# Substitutions in a nanobody against a Streptomyces MORN repeat variant

The target is a MORN repeat variant from Streptomyces.

Target sequence: MTSPKRIDIDDPEVDMDGGGNLSYKGEPFTGEVAEYAGDSLISLDEYADGVLHGKSQEWHLNGTLSSAGRAKHGHPVGTWKQWHPNGSIASERVFAAAGRTMLSDRAWDENGNLTREWQRNTD

Starting nanobody, numbered sequentially along the chain: QLQLVESGGGLVQAGGSMRLSCAASGSFVFSPMGWHRQAPGKQRELVAAILRDAAMYDDSVKGRFTISRDNTKNTVYLQMNSLKVEDTAVYYCARFRFFYSPALAYWGQGTQVTVSS

In silico complex, binder last:
Amino acid sequence: MTSPKRIDIDDPEVDMDGGGNLSYKGEPFTGEVAEYAGDSLISLDEYADGVLHGKSQEWHLNGTLSSAGRAKHGHPVGTWKQWHPNGSIASERVFAAAGRTMLSDRAWDENGNLTREWQRNTD
Amino acid sequence: QLQLVESGGGLVQAGGSMRLSCAASGSFVFSPMGWHRQAPGKQRELVAAILRDAAMYDDSVKGRFTISRDNTKNTVYLQMNSLKVEDTAVYYCARFRFFYSPALAYWGQGTQVTVSS
Repeated sequence: MTSPKRIDIDDPEVDMDGGGNLSYKGEPFTGEVAEYAGDSLISLDEYADGVLHGKSQEWHLNGTLSSAGRAKHGHPVGTWKQWHPNGSIASERVFAAAGRTMLSDRAWDENGNLTREWQRNTD
Repeated sequence: QLQLVESGGGLVQAGGSMRLSCAASGSFVFSPMGWHRQAPGKQRELVAAILRDAAMYDDSVKGRFTISRDNTKNTVYLQMNSLKVEDTAVYYCARFRFFYSPALAYWGQGTQVTVSS
């Protein structure tokens, strides 16, 4: 039975090189990496072979989700959402499956009013 | 709520020095941090970035600028020495989610640096 191994980014056995390759006990890490502010989970990211790959999530200090999306080989892919501390949507950005091109970008204020909207080309 | 607050900008004579600071709310021990600048009529460009203890610099500032961070204060610094008129720009602090991908970066409001001859 395999479950994702989770480590704390502040664990003294965690290290990261200047290129962002994360290791645990000297080996490229595969699993979940958590970050805390005090007792509050503020970030949870999936890694494969030392590189961001899979789900990526952040939370406001009040415990609500602040950001969520997916990474592939160190790049954002698909739909990324961010939320205001009150829980309302703050932005939605869509990245190409290949992970290098942003296809659309929308943003809203805390009252739900659209404040930014862009789409690549005619889409 | 993540905020980046830059300080330290202003007017300085060519050949002088200036230090910029960027205070961030929240923890960012392994977050890539950086400074970009935008001169009038030009695109915003990377000046320096730091991840952990590894720093990188644009060729135009190597040997003159030094980026550093104090993780206990959640603050990033840019020490600028031997300033040139060409360094005049608005300097922006950035926190990246993905290194080299500014699309999901958090940006400060910017601080003006003006280098006079």

All structures and outcomes here are computed predictions, with no binding measurements behind them.

## Step 1: S27->R and L51->H

Together, S27->R in CDR1 and L51->H in CDR2 are predicted to be deleterious, so the starting design remains the parent sequence. S27 grazes target E35, while L51 rests against target M16 and G18. The variant cannot be placed reliably, and neither substitution can be blamed individually.

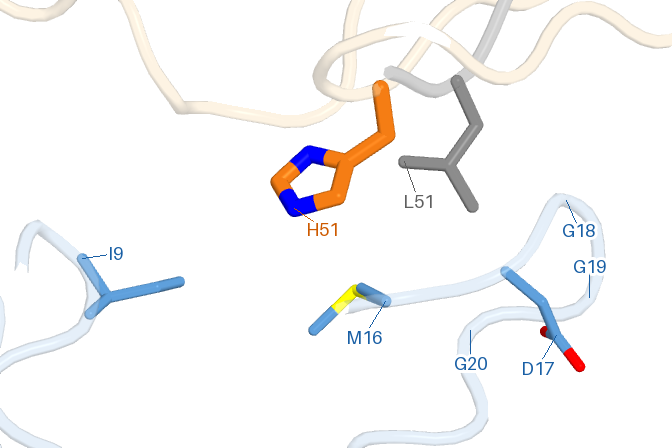
L51->H near target M16 and G18, with the old side chain gray, the new one orange and target residues blue. Only one of the repeated predictions is pictured each time, with dashes for its possible hydrogen bonds; the text counts only contacts that most of the models share.

## Step 2: R52->V

R52->V in CDR2 scores below the parent sequence and is dropped. The arginine forms a salt bridge with target D15, which valine cannot do. That loss may matter, but the variant's pose is too uncertain to say.

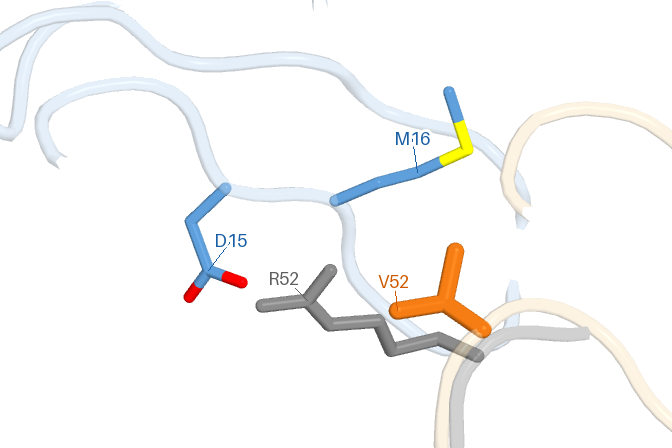
R52->V beside target D15 and M16, with the variant laid onto the parent's pose.

## Step 3: R97->K

With R97->K in CDR3, the modelled interaction gets stronger, and lysine is carried forward. It keeps the salt bridges to target D45 and E58 and the hydrogen bond to S56, while giving up contacts with target S67 and W80. Perhaps its compact charged tip suits this acidic patch better than the broad guanidinium.

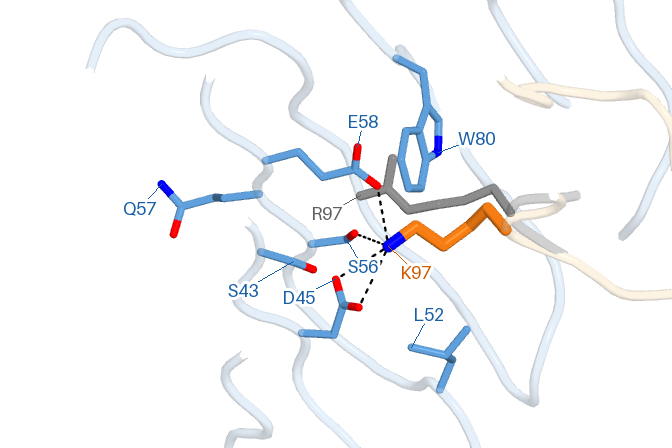
R97->K among target D45, S56, E58 and W80.

## Step 4: V29->K and R52->V

Pairing V29->K in CDR1 with R52->V in CDR2 is predicted to be beneficial, and both join the parent sequence. V29 only brushes target D10, and K29 finds no lasting partner. V52 trades the salt bridge to target D15 and a hydrogen bond to the M16 backbone for packing against M16 and D17. Binder A103 also gains contacts with target R93 and M102.

R52->V alone is unfavorable in step 2, so the difference may come from K29, the K97 now present, or both.

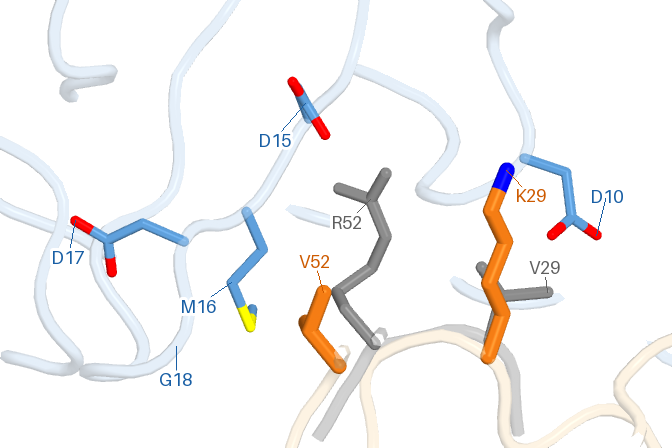
V29->K and R52->V with target D10, D15, M16 and D17.

## Step 5: L104->K

The modelled interaction gets weaker with L104->K in CDR3, so leucine stays. It lies on a hydrophobic surface formed by target P76, W80 and F95, whereas lysine turns toward target S67 and Q82 and pairs with E58. The new salt bridge apparently does not repay the lost nonpolar contact.

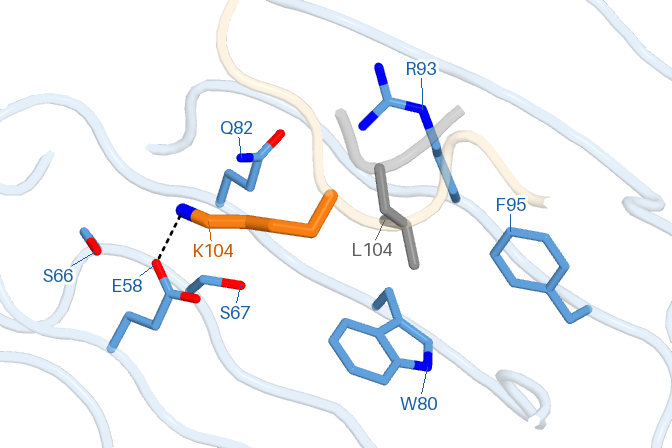
L104->K with target E58, Q82, W80 and F95.

## Step 6: R95->K

R95->K in CDR3 is predicted to be neutral and is not adopted. Arginine's salt bridge to target E35 dwindles to a glancing contact with lysine, suggesting that this particular pairing is dispensable.

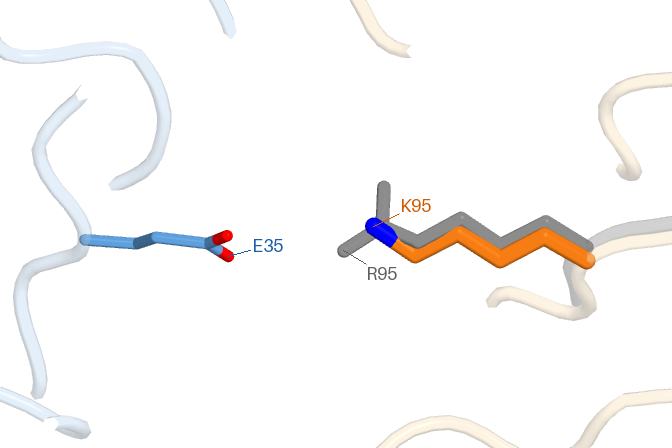
R95->K beside target E35.

## Step 7: F98->W

F98->W in CDR3 scores below the parent sequence, which keeps phenylalanine. F98 nestles among target L52, A71, G74, H75, P76 and W80. Tryptophan loses the target's G74 to P76 stretch, probably because the larger ring cannot seat itself in the same way.

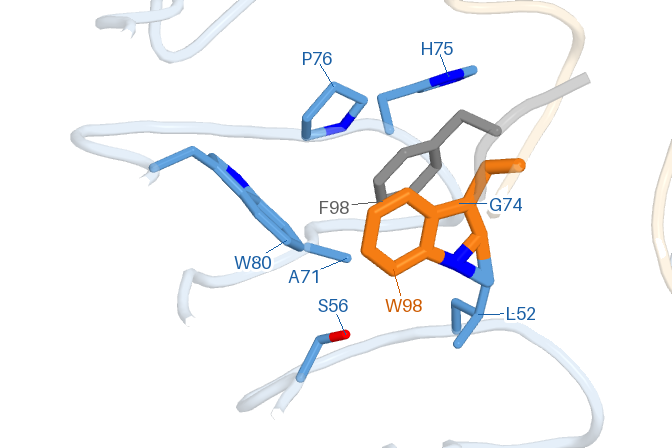
F98->W among target L52, A71, G74, H75, P76 and W80.

## Step 8: F30->Y and Y100->R

The variant carrying F30->Y in CDR1 and Y100->R in CDR3 scores above the parent sequence and replaces it. Y30 preserves the ring's contacts with target I9, V14, D15 and M16, and adds hydrogen bonds to D15 and the V14 backbone. Binder Y100 leans on target R100, whereas the arginine replacing it has no stable contact here. Elsewhere, binder Q1 gains a main-chain hydrogen bond with target W59.

The added bonds at Y30 offer the simplest explanation, but neither substitution is tested alone.

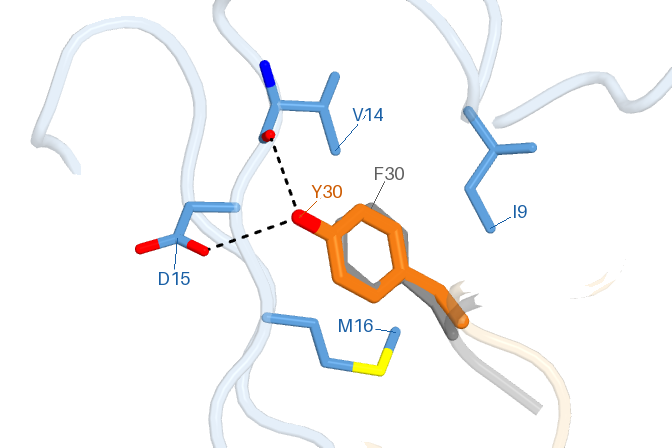
F30->Y against target I9, V14, D15 and M16.

## Step 9: K97->A

K97->A in CDR3 is predicted to be strongly deleterious and is discarded. Alanine just reaches target L52, forfeiting the salt bridges to target D45 and E58 and a hydrogen bond to S43. Taken with step 3, this suggests that the acidic patch needs a positive charge on a long side chain.

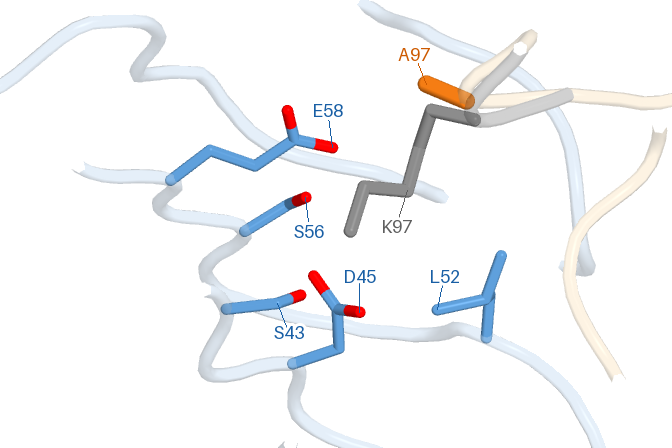
K97->A with target S43, D45, L52 and E58.

## Step 10: F96->G

F96->G in CDR3 makes the modelled interaction stronger and enters the parent sequence. Neither residue holds a steady contact with the target, so contacts do not explain the gain. Glycine might let the loop settle more comfortably around binder K97 and F98.

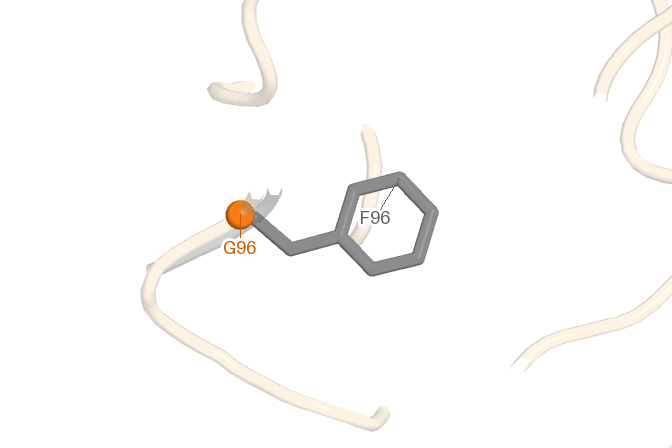
F96->G, with no target residue near enough to be drawn.

## Step 11: D53->S and A103->I

Combining D53->S in CDR2 with A103->I in CDR3 scores far below the parent sequence, and neither is kept. Binder position 53 skims target G18 either way. Isoleucine presses against target R93 in place of alanine's backbone hydrogen bond, and binder Q1 loses its hold on target W59 and S66. The extra bulk may shift the binder, though a cost from D53->S cannot be excluded.

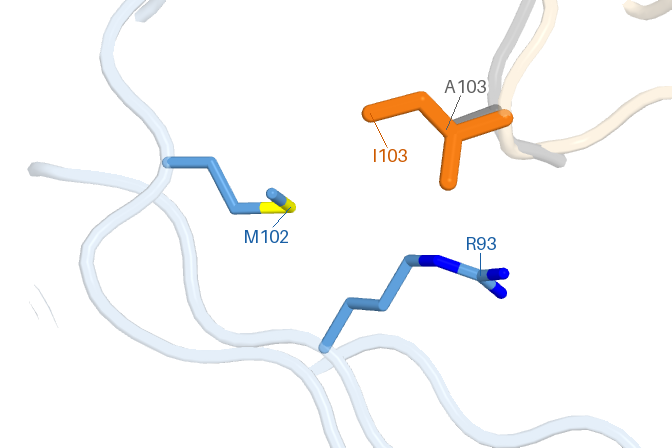
A103->I near target R93 and M102.

## Step 12: Y30->H and F98->I

With Y30->H in CDR1 and F98->I in CDR3, the modelled interaction gets weaker, and the parent sequence stands. H30 still touches target I9, V14 and M16, but exchanges the hydrogen bonds to V14 and D15 for one to the I9 backbone. I98 retains target L52, H75 and P76 while losing A71, G74 and W80. Either smaller side chain could account for the decline.

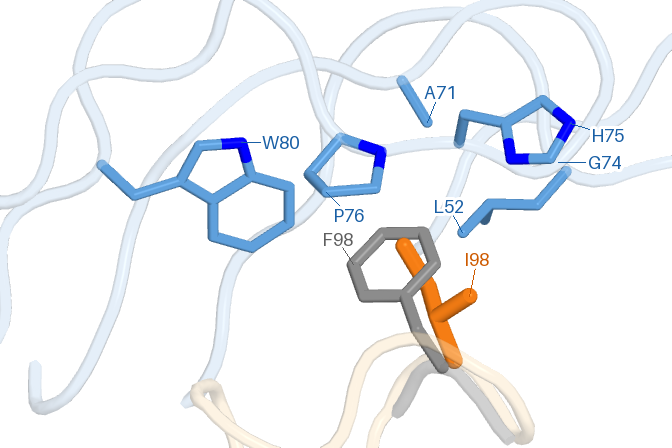
F98->I among target L52, A71, H75, P76 and W80.

## Step 13: Y106->F

Y106->F in CDR3 scores about level with the parent sequence, so tyrosine remains. Y106 makes only marginal contact with target E58, while phenylalanine settles against target S66, S67 and Q82. Binder Q1 and R95 also gain polar contacts with target E58, a reminder that additional contacts need not improve a prediction.

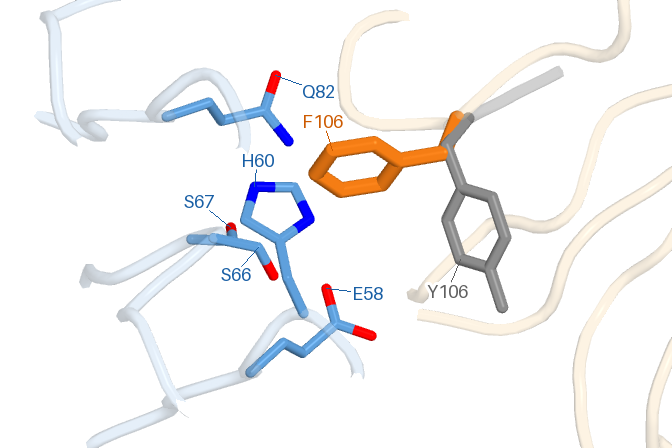
Y106->F near target E58, S66, S67 and Q82.

## Step 14: L104->F

The modelled interaction gets much weaker with L104->F in CDR3, which is rejected. Phenylalanine touches target P76, W80 and F95 just as leucine does, but the backbone hydrogen bond to target Q82 disappears. The contacts change little for so large an effect; the rigid ring may simply fit the space poorly.

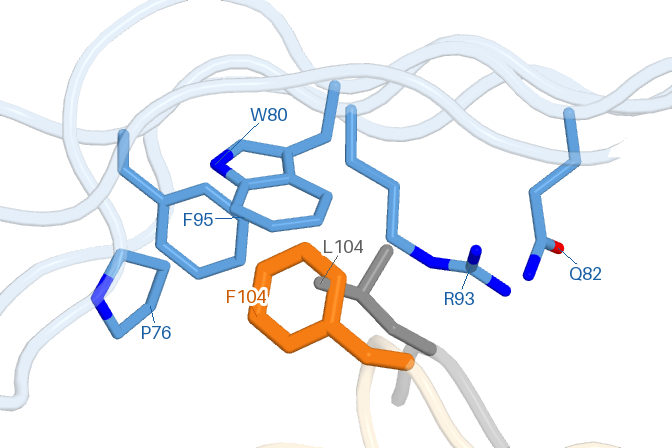
L104->F with target P76, W80, Q82 and F95.

## Step 15: R95->A

R95->A in CDR3 is predicted to be deleterious, so arginine is retained. The salt bridge to target E35 goes, as does binder Y30's hydrogen bond to target D15. Since lysine is tolerated without that bridge, length or positive charge may matter more than the specific pairing.

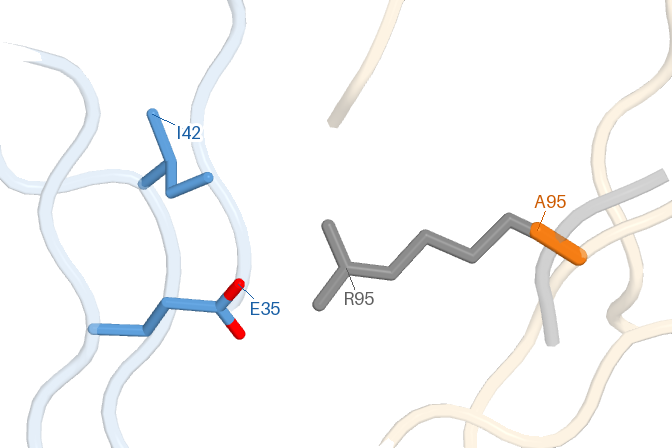
R95->A near target E35 and I42.

## Step 16: L104->I

L104->I in CDR3 leaves the modelled interaction essentially unchanged, and the parent sequence keeps leucine. Isoleucine covers the same target residues, P76, W80 and F95. It loses the backbone hydrogen bond to target Q82, but binder A105 supplies one instead. An aliphatic side chain of this size seems sufficient.

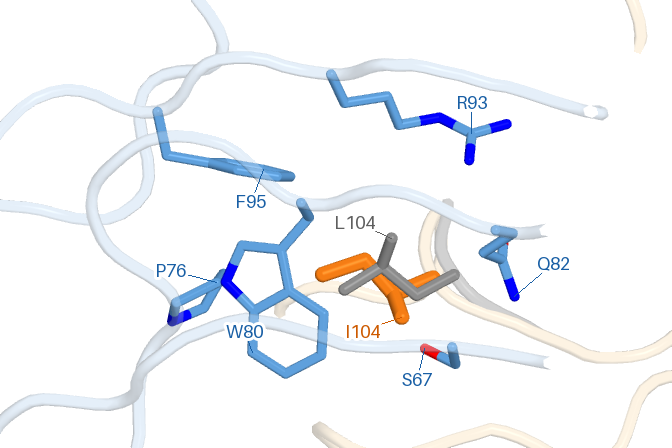
L104->I with target P76, W80, Q82 and F95.

## Step 17: F98->V and R100->D

F98->V and R100->D, both in CDR3, are together predicted to be strongly deleterious and are not carried forward. Valine reaches target G74, H75 and P76 but loses L52, A71 and W80. Aspartate removes the like-charge encounter between binder R100 and target R100, yet forms no salt bridge and merely grazes target H75. An underfilled pocket is a plausible cause, although the substitutions are not separated.

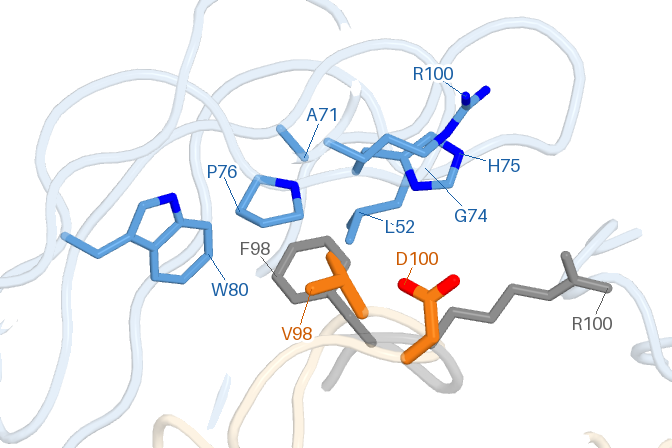
F98->V and R100->D with target L52, H75, P76, W80 and R100.

## The final design

The best design is the parent sequence established in step 10, which scores far above the start. It carries V29->K, F30->Y, R52->V, F96->G, R97->K and Y100->R, and its interface is predicted with confidence.

Final sequence: QLQLVESGGGLVQAGGSMRLSCAASGSFKYSPMGWHRQAPGKQRELVAAILVDAAMYDDSVKGRFTISRDNTKNTVYLQMNSLKVEDTAVYYCARGKFFRSPALAYWGQGTQVTVSS

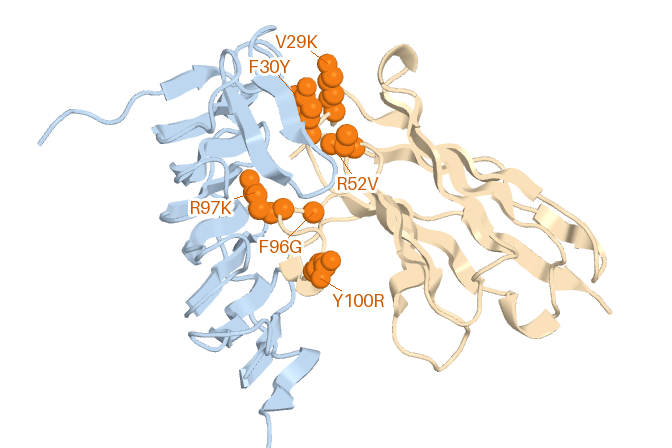
The final complex, with the target pale blue, the binder pale orange and side chains that differ from the start as orange spheres.

## What this target wants from a binder

The predictions favor a CDR3 that combines positive charge with closely fitted hydrophobic side chains. Binder position 97 needs a long cation for target D45 and E58, with lysine preferred to arginine. Position 95, near target E35, accepts either. Phenylalanine is the best residue tried at binder 98, spanning the pocket between target L52, P76 and W80. Leucine or isoleucine at binder 104 suits the adjoining target surface of P76, W80 and F95, and glycine is preferred to phenylalanine at binder 96.

Around target V14 to D17, the favored design places Y30, offering both a ring and hydrogen bonds, and the small nonpolar V52. Each is supported only as part of a pair of substitutions.

The predictions argue against alanine at binder 95 or 97, tryptophan at 98, and lysine or phenylalanine at 104. Smaller aliphatic residues at 98 and isoleucine at 103 also look risky, though they appear only alongside other changes.